Interviewer: What is the target, and where is the site?

Designer: It is an HTH DtxR-type domain-containing protein from the Terrabacteria group, possibly just one domain of it. The site is a mostly helical surface in the C-terminal half of the chain.

Interviewer: The target sequence is: MTSSELNYLIKLDLLRKDNEIVRMTMLAKEAGVSKPSMLQALEKFEKMNILKKDDKNILFTEEGKKMFDDYKLLVDYIANHFIAHCHTKVEQALDDAINAVCAVSDECRNGLTNFIKQMVRK

The starting minibinder, our first template, is: MAEELKKAFRAALRNFKKNPNKNKNKRPLVALFFFFINELKKMGEVEEAEELREELIEVLEEQ

Predicted complex (target, then binder):
């Protein structure tokens, strides 16, 4: 998953908290991208069983929500570290965390996820 | 937990070393490597944290 794709899913999650119906045009506007670019990403997400459509409403699948929640946990934890220890502004810290999480291997992400989940269980 | 962090760090470092065209992600990845090192220090694994720091510096100097 690319950093742009993860950013689209983060925007979708935010929109779904405030809206019963999230259309492709709403998501494209929120993400600041063209409608054709968003359509291409949505087709990929559907093929990967990350997102589904109910009529025009864009939804997470159960599998997609679980995967997204793990990515978001990593991004938030790492961004908070950048703010606290690197004095990075919030917007830059979030962007850096998204880019780092997407640039590493599945082995690295899995190890980080397990570590963070163990820390939270304390 | 320390062994899980070391394993994840080295996996990320191997991938970083093999993919030189990932330079646009260099700053976020270097910051992430220091995140690993800091978490080991918080756990009291100072020797392991220093070991990983030396590995990172060696790779960065080859760049």
């Amino acid at each position: 998953m690319t950093s742009s794709e993860l950013n689209y899913l983060i925007k979708l999650d935010l929109l779904r908290k405030d809206n019963e119906i999230v259309r492709m045009t709403m998501l494209a506007k929120e993400a600041g991208v063209s409608k054709p670019s968003m359509l291409q990403a949505l087709e990929k997400f559907e093929k990967m069983n990350i997102l589904k459509k109910d009529d025009k409403n864009i939804l997470f699948t159960e599998e997609g929500k679980k995967m997204f929640d793990d990515y978001k946990l990593l991004v938030d934890y790492i961004a908070n570290h950048f703010i606290a220890h690197c004095h990075t502004k919030v917007e830059q810290a979030l962007d850096d965390a998204i880019n780092a999480v997407c640039a590493v291997s599945d082995e690295c992400r899995n190890g980080l996820t397990n570590f963070i989940k163990q820390m939270v269980r304390k | 937990m320390a062994e899980e962090l070391k394993k994840a760090f080295r996996a990320a470092l191997r991938n970083f070393k093999k993919n030189p065209n990932k330079n646009k992600n260099k700053r976020p990845l270097v910051a992430l490597f220091f995140f690993f090192i800091n978490e080991l220090k918080k756990m009291g694994e100072v020797e392991e944290a220093e070991e990983l720091r030396e590995e990172l510096i060696e790779v960065l100097e080859e760049q």

How do they meet?

Designer: Two binder helices lie against the site, which runs from target Tyr77 to Met119. The binder has 63 residues, so any higher number belongs to the target. Structures and outcomes alike are predictions, inferred from how a model rates the interface rather than measured.

Interviewer: Does p.Leu32Asn with p.Glu39Ala cost us any binding?

Designer: Yes, the predicted loss is large, and the binder has no reliable placement. In the template, Leu32 rests against target Ile78 and Ala100, and Glu39 against Phe115. Polar asparagine probably suits that greasy patch poorly, and alanine has little reach, but either edit could be responsible.

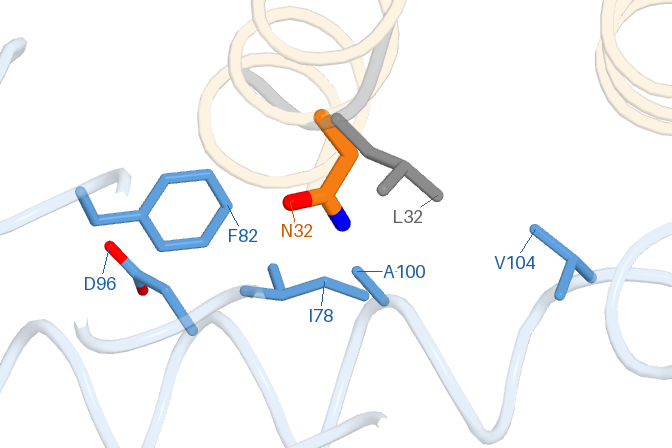
The p.Leu32Asn variant laid onto the template's pose near Ile78 and Ala100, with the old side chain gray, the new orange and target residues blue. Only one of the repeated predictions is pictured each time, with dashes for its possible hydrogen bonds; some don't hold up in repeat predictions, and the text doesn't count them.

Interviewer: Would p.Met1His, p.Glu4Ser and p.Pro28Met be worth keeping?

Designer: No, predicted binding declines sharply, leaving the pose uncertain. Met1 normally lies on target Phe115, Gln118 and Met119, while Glu4 only grazes that area. Pro28 sits against Asp96, Asn99 and Ala100, where a long methionine may not fit.

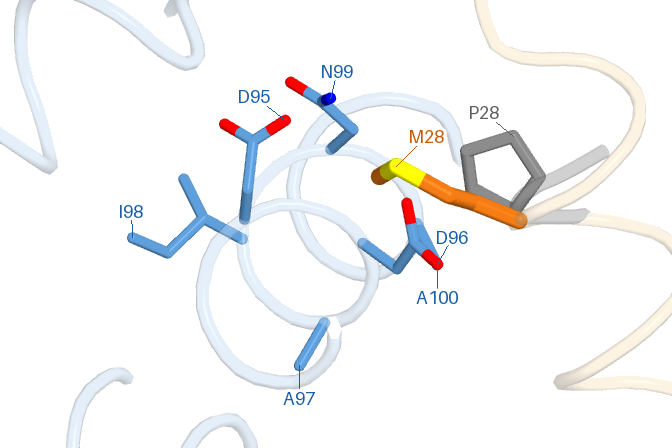
The p.Pro28Met variant laid onto the template's pose near Asp96, Asn99 and Ala100.

Interviewer: Do p.Arg14His, p.Leu32Phe and p.Phe35Gln disrupt association?

Designer: Yes, severely in the prediction, with no trustworthy pose. Histidine is unlikely to reproduce Arg14's salt bridge to target Glu107, and position 32 gets bulkier. Glutamine also replaces a ring that meets Tyr77, Ile78, His81 and Leu112. Their effects can't be separated.

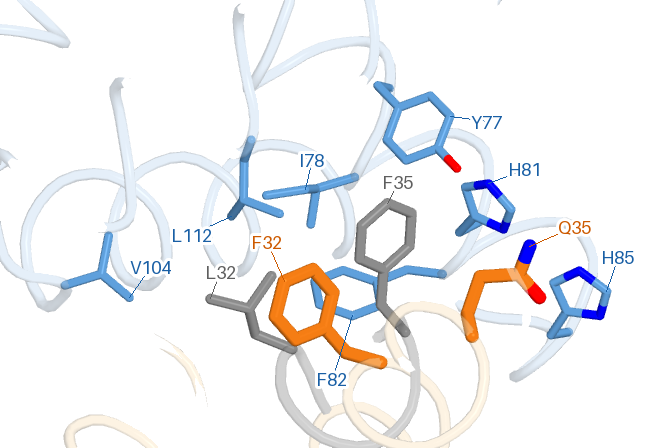
The p.Phe35Gln and p.Leu32Phe edits near Tyr77, Ile78, His81 and Leu112.

Interviewer: Could p.Leu32Met alone boost binding?

Designer: No, it likely reduces binding greatly, and the model can't place the binder confidently. Methionine is hydrophobic and close to leucine in size, but unbranched and more flexible. I infer that the surface at target Ile78 and Ala100 needs leucine's particular shape.

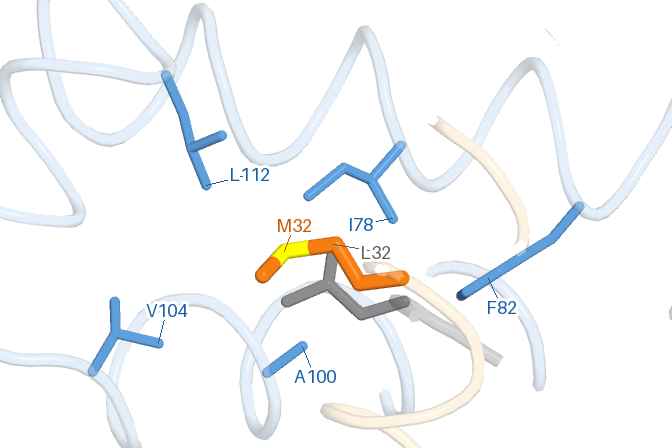
The p.Leu32Met edit near Ile78, Phe82 and Ala100.

Interviewer: Is there a cost to p.Met1Asn with p.Leu32Ser?

Designer: Yes, a heavy predicted one, without a dependable pose. Small polar residues replace hydrophobic ones at two places, against target Phe115 and against Ile78. Position 32 is the likelier culprit given its sensitivity, though the first residue may contribute.

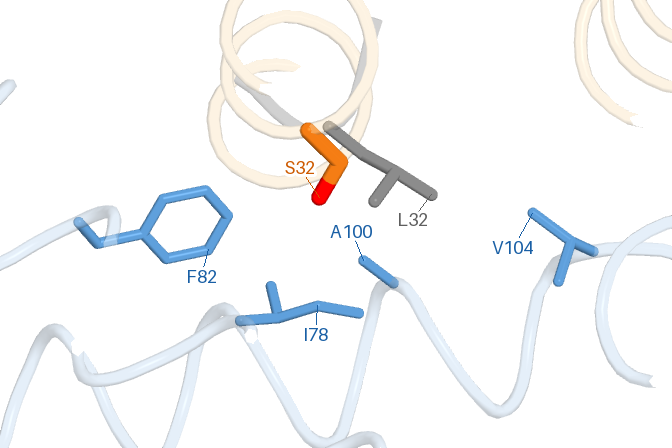
The p.Leu32Ser variant laid onto the template's pose near Ile78 and Ala100.

Interviewer: If we adopted p.Leu32Val, p.Phe35Met and p.Lys42His, would they be worth keeping?

Designer: No, modelled binding falls steeply and the placement is unresolved. Lys42 only brushes target His85. The other edits stay hydrophobic, but valine is shorter than leucine and methionine lacks a flat ring, so the packing around Ile78 plausibly suffers.

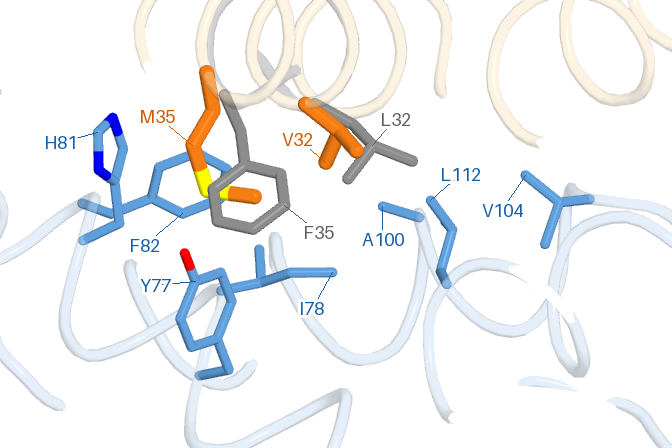
The p.Phe35Met and p.Leu32Val edits near Tyr77, Ile78, His81 and Ala100.

Interviewer: Would p.Arg14Met, p.Leu29Phe and p.Glu39Gln disturb association?

Designer: Yes, the model predicts major disruption and no convincing arrangement. Methionine can't form the salt bridge with target Glu107, phenylalanine may crowd Ala103 where Leu29 sat, and position 39 loses its charge beside Phe115. None is singled out.

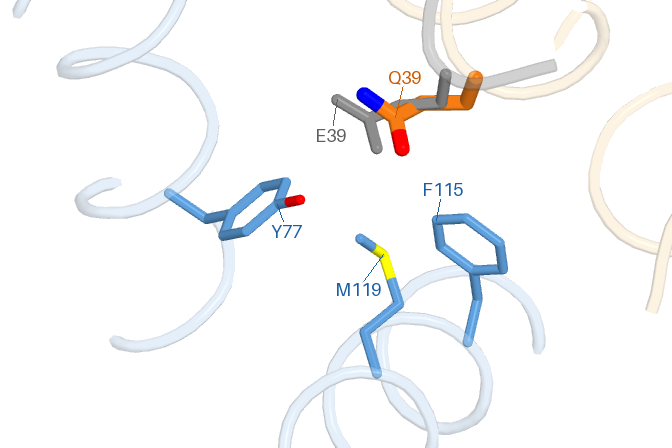
The p.Glu39Gln edit near Tyr77, Phe115 and Met119.

Interviewer: Could p.Met1Ile, p.Leu5Glu and p.Phe36Trp strengthen binding?

Designer: No, this design likely binds far more weakly, and its pose is unclear. Met1 and Leu5 both cover target Phe115, a poor partner for a new negative charge. Phe36 meets Cys108 and Leu112, where tryptophan may be too large.

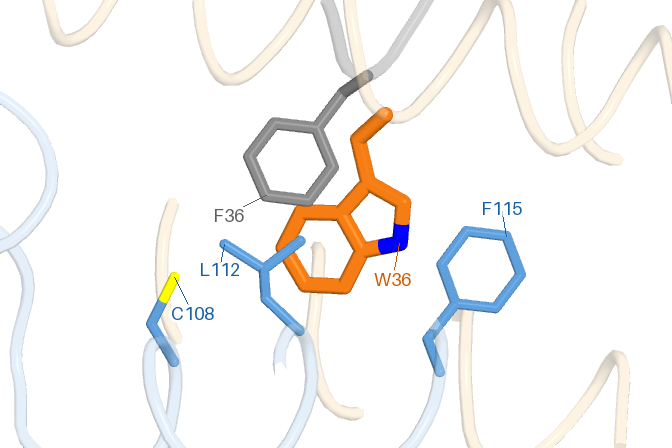
The p.Phe36Trp edit near Cys108, Leu112 and Phe115.

Interviewer: Does p.Ala31Leu cost us anything?

Designer: No, it brings a large predicted gain and becomes the template. On the binder's second helix, Ala31 touched only target Phe82. Leucine keeps that contact and extends to Cys86 and Asp96, apparently filling space that a methyl group left empty.

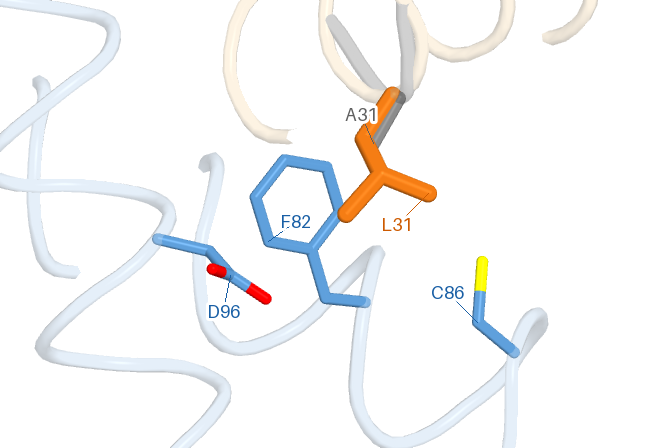
The p.Ala31Leu edit near Phe82, Cys86 and Asp96.

Interviewer: Would p.Ala11Gly be worth adding?

Designer: No, predicted binding drops a long way. Ala11, in the first helix, leans on target Glu107, whereas glycine makes no lasting contact. Phe35 also loses Leu112. Glycine removes the methyl and tends to loosen helices, and either effect could matter.

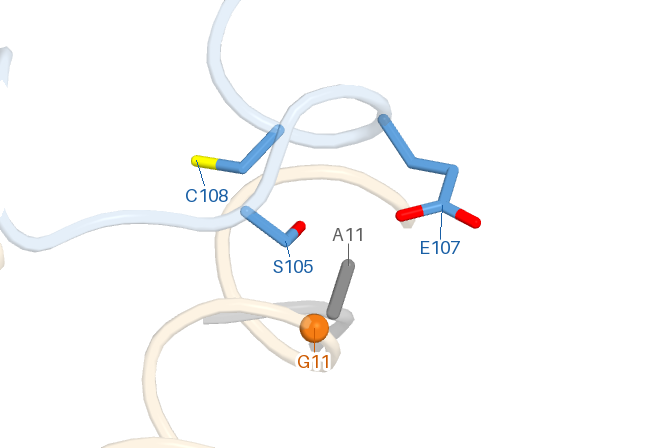
The p.Ala11Gly edit near Ser105, Glu107 and Cys108.

Interviewer: Do p.Glu4Lys, p.Ala8Phe and p.Pro28Lys disrupt association?

Designer: Yes, the computed disruption is severe, and no pose is credible. In this template Glu4 hydrogen-bonds to target Gln118, and Ala8 nestles against Cys108 and Gly111. Large side chains at 8 and 28 may hold the helices away from the target.

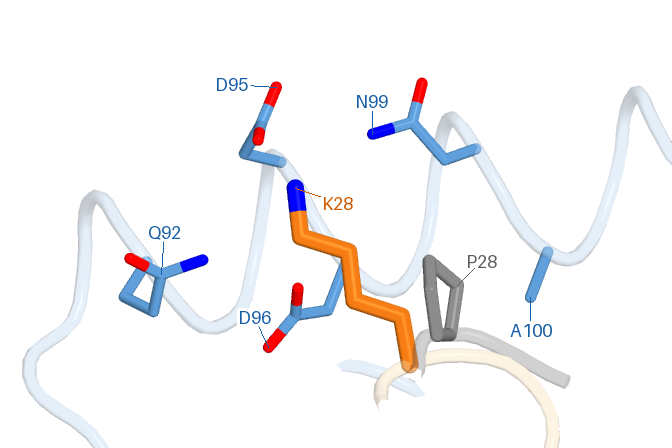
The p.Pro28Lys variant laid onto the template's pose near Asp96, Asn99 and Ala100.

Interviewer: Could p.Pro28Gly boost affinity?

Designer: No, predicted affinity falls markedly. Proline's ring fits against target Asp96, Asn99 and Ala100, while glycine only skims Phe82, Asp96 and Ala100. Phe35 comes away from Ile78 too. Together with the methionine and lysine designs, this suggests a need for compact, rigid packing.

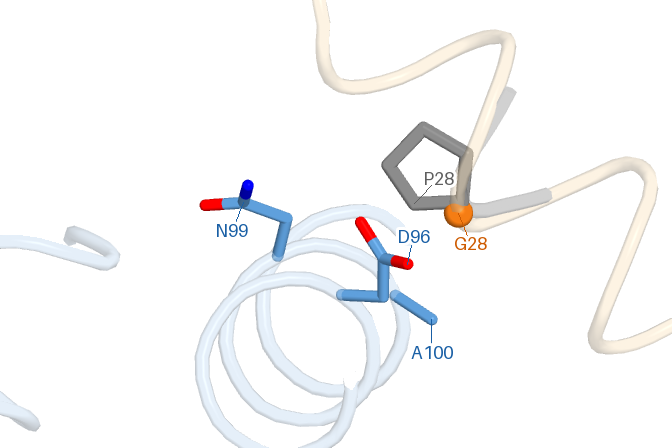
The p.Pro28Gly edit near Asp96, Asn99 and Ala100.

Interviewer: Do we lose binding with p.Glu4Lys and p.Arg27Thr?

Designer: Yes, a great deal is predicted to go, along with any reliable pose. Threonine can't replace Arg27's salt bridge to target Asp96, and lysine reverses the charge that faced Gln118. The salt bridge is a plausible cause, but it isn't tested alone.

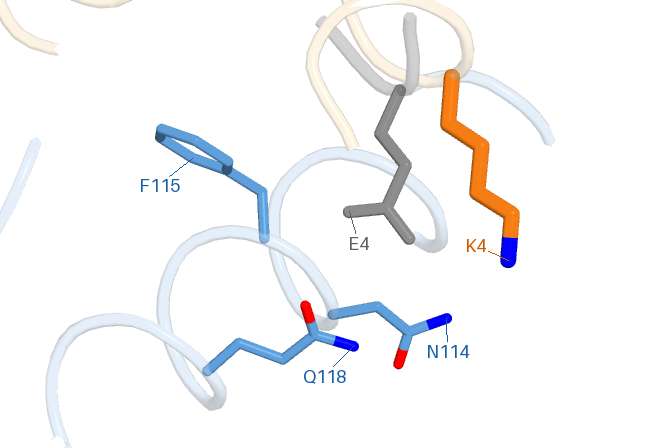
The p.Glu4Lys edit near Asn114, Phe115 and Gln118.

Interviewer: Would p.Asn25Thr, p.Lys26Tyr and p.Phe36Met be worth adopting?

Designer: Yes, predicted binding improves, and all three enter the template. Thr25 touches target Ala103 as asparagine did, and position 26 has no persistent contact either way. Met36 keeps Leu112 but gives up Cys108. Binder Ala8 and Leu32 now reach Leu112 as Phe35 leaves it, and Met43 meets Phe115. A slimmer residue at 36 may let the helices settle closer, though no single edit can take the credit.

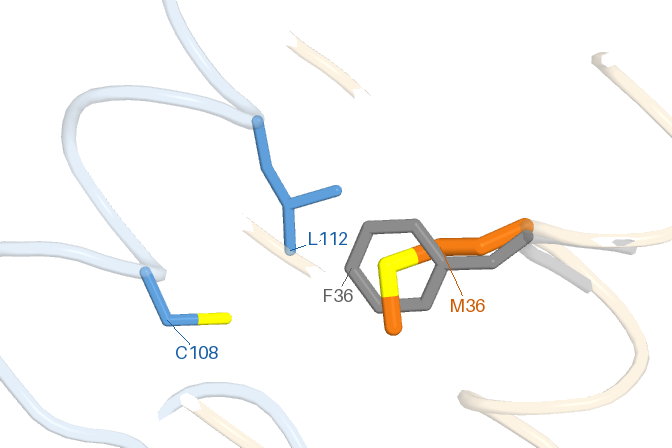
The p.Phe36Met edit near Cys108 and Leu112.

Interviewer: Does p.Leu31Val disrupt association?

Designer: Yes, strongly, according to the prediction. Leu31 spans target Phe82 and Asp96, but valine reaches only Phe82, and Arg27 stops packing against Asp96. Like the original alanine, valine seems too short to bridge the gap.

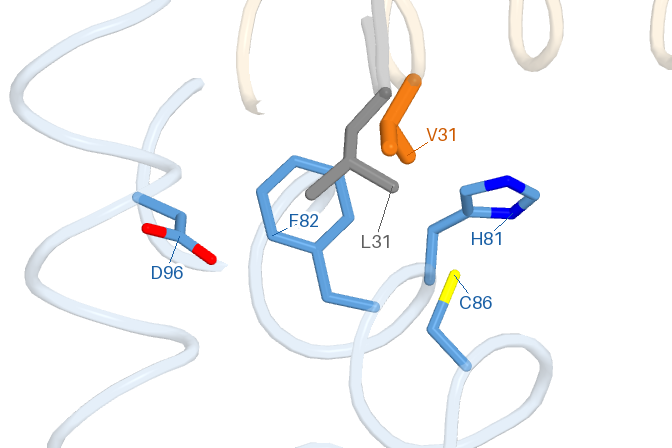
The p.Leu31Val edit near Phe82, Cys86 and Asp96.

Interviewer: Could p.Asn38Asp with p.Met43Ile boost binding?

Designer: Yes, it likely does, and this design becomes the template. Asp38 keeps asparagine's contact with target His81 and adds a hydrogen bond, which suits a carboxylate beside histidine. Ile43 holds Phe115 and adds Met119. Elsewhere, Glu4 packs against Asn114 and Glu39 against Tyr77, while Ala12 eases off Cys108 and Asn15 loses its hydrogen bond to Ala103's backbone. Either edit, or both, could supply the gain.

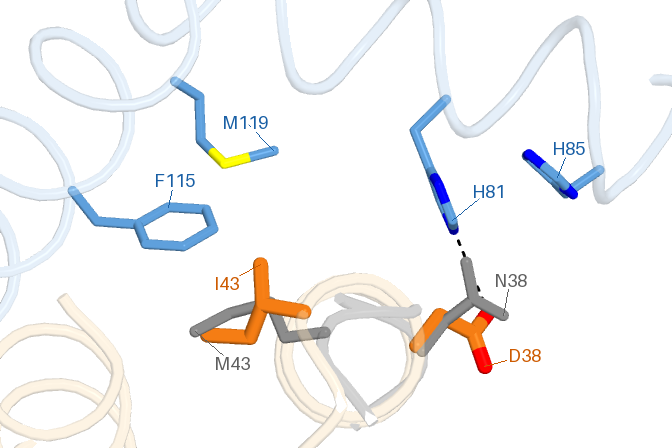
The p.Asn38Asp and p.Met43Ile edits near His81, Phe115 and Met119.

Interviewer: Does p.Glu4Ile cost us anything?

Designer: No, predicted binding holds about level, so the template keeps Glu4. Isoleucine trades target Asn114 for Gly111 and Phe115. Ala12 regains Cys108, but Ile43 loses Phe115, so the changes may simply cancel.

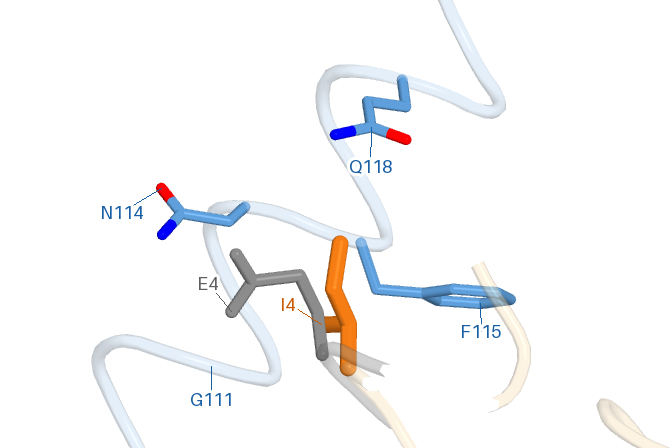
The p.Glu4Ile edit near Gly111, Asn114 and Phe115.

Interviewer: Would p.Ala12Leu, p.Glu39Leu and p.Ile43Met be worth keeping?

Designer: No, modelled binding declines substantially. Leu12 presses on target Val104, which alanine hardly touched. Leu39 meets Phe115 and Met119 but forfeits glutamate's hydrogen bond and packing with Tyr77, and Met43 loses Met119. Meanwhile Glu4 leaves Asn114, and Ala8 leaves Cys108 and Gly111. The added bulk may lift the first helix, though the lost hydrogen bond could matter too.

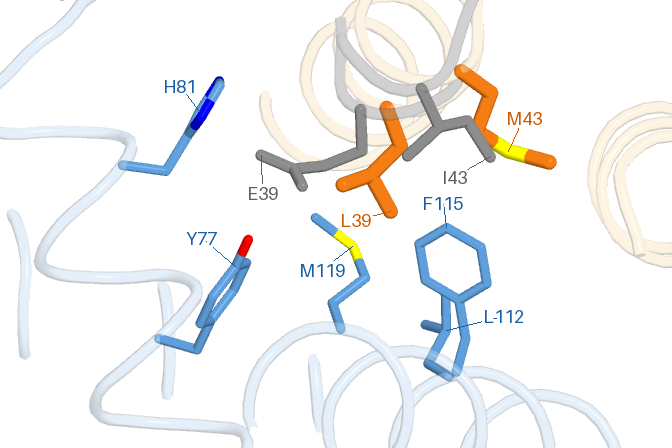
The p.Glu39Leu and p.Ile43Met edits near Tyr77, Phe115 and Met119.

Interviewer: Which design is best overall?

Designer: The one carrying p.Asn25Thr, p.Lys26Tyr, p.Ala31Leu, p.Phe36Met, p.Asn38Asp and p.Met43Ile. It is predicted to bind far better than the start, with a confidently modelled interface. Its sequence is: MAEELKKAFRAALRNFKKNPNKNKTYRPLVLLFFFMIDELKKIGEVEEAEELREELIEVLEEQ

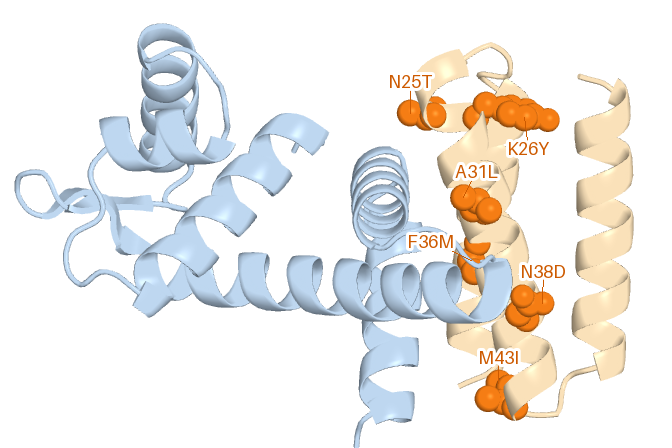
The whole final complex, with the target pale blue, the binder pale orange and side chains that differ from the start as orange spheres.

Interviewer: So what does this target want from a binder?

Designer: The predictions favor closely fitted hydrophobic packing with polar contacts around it. The clearest evidence comes from single edits: binder Leu31 reaching across target Phe82 and Asp96, Leu32 against Ile78 and Ala100, Pro28 against Asp96, Asn99 and Ala100, and Ala11 beside Glu107.

With less certainty, because the edits come in groups, they favor aromatic Phe35 by Tyr77 and His81, flexible Met36 on Leu112, small residues at 8 and 12, and hydrophobic Met1, Leu5 and Ile43 around Phe115. The same caution applies to Arg14 and Arg27 pairing with target Glu107 and Asp96, and to Asp38 and Glu39 hydrogen-bonding to His81 and Tyr77. Position 4 accepts glutamate or isoleucine.

The predictions argue against shortening 31, putting glycine at 11 or 28, or replacing Leu32 even with something similar. They also suggest avoiding extra bulk where the helices already lie close, and keeping the polar partnerships intact.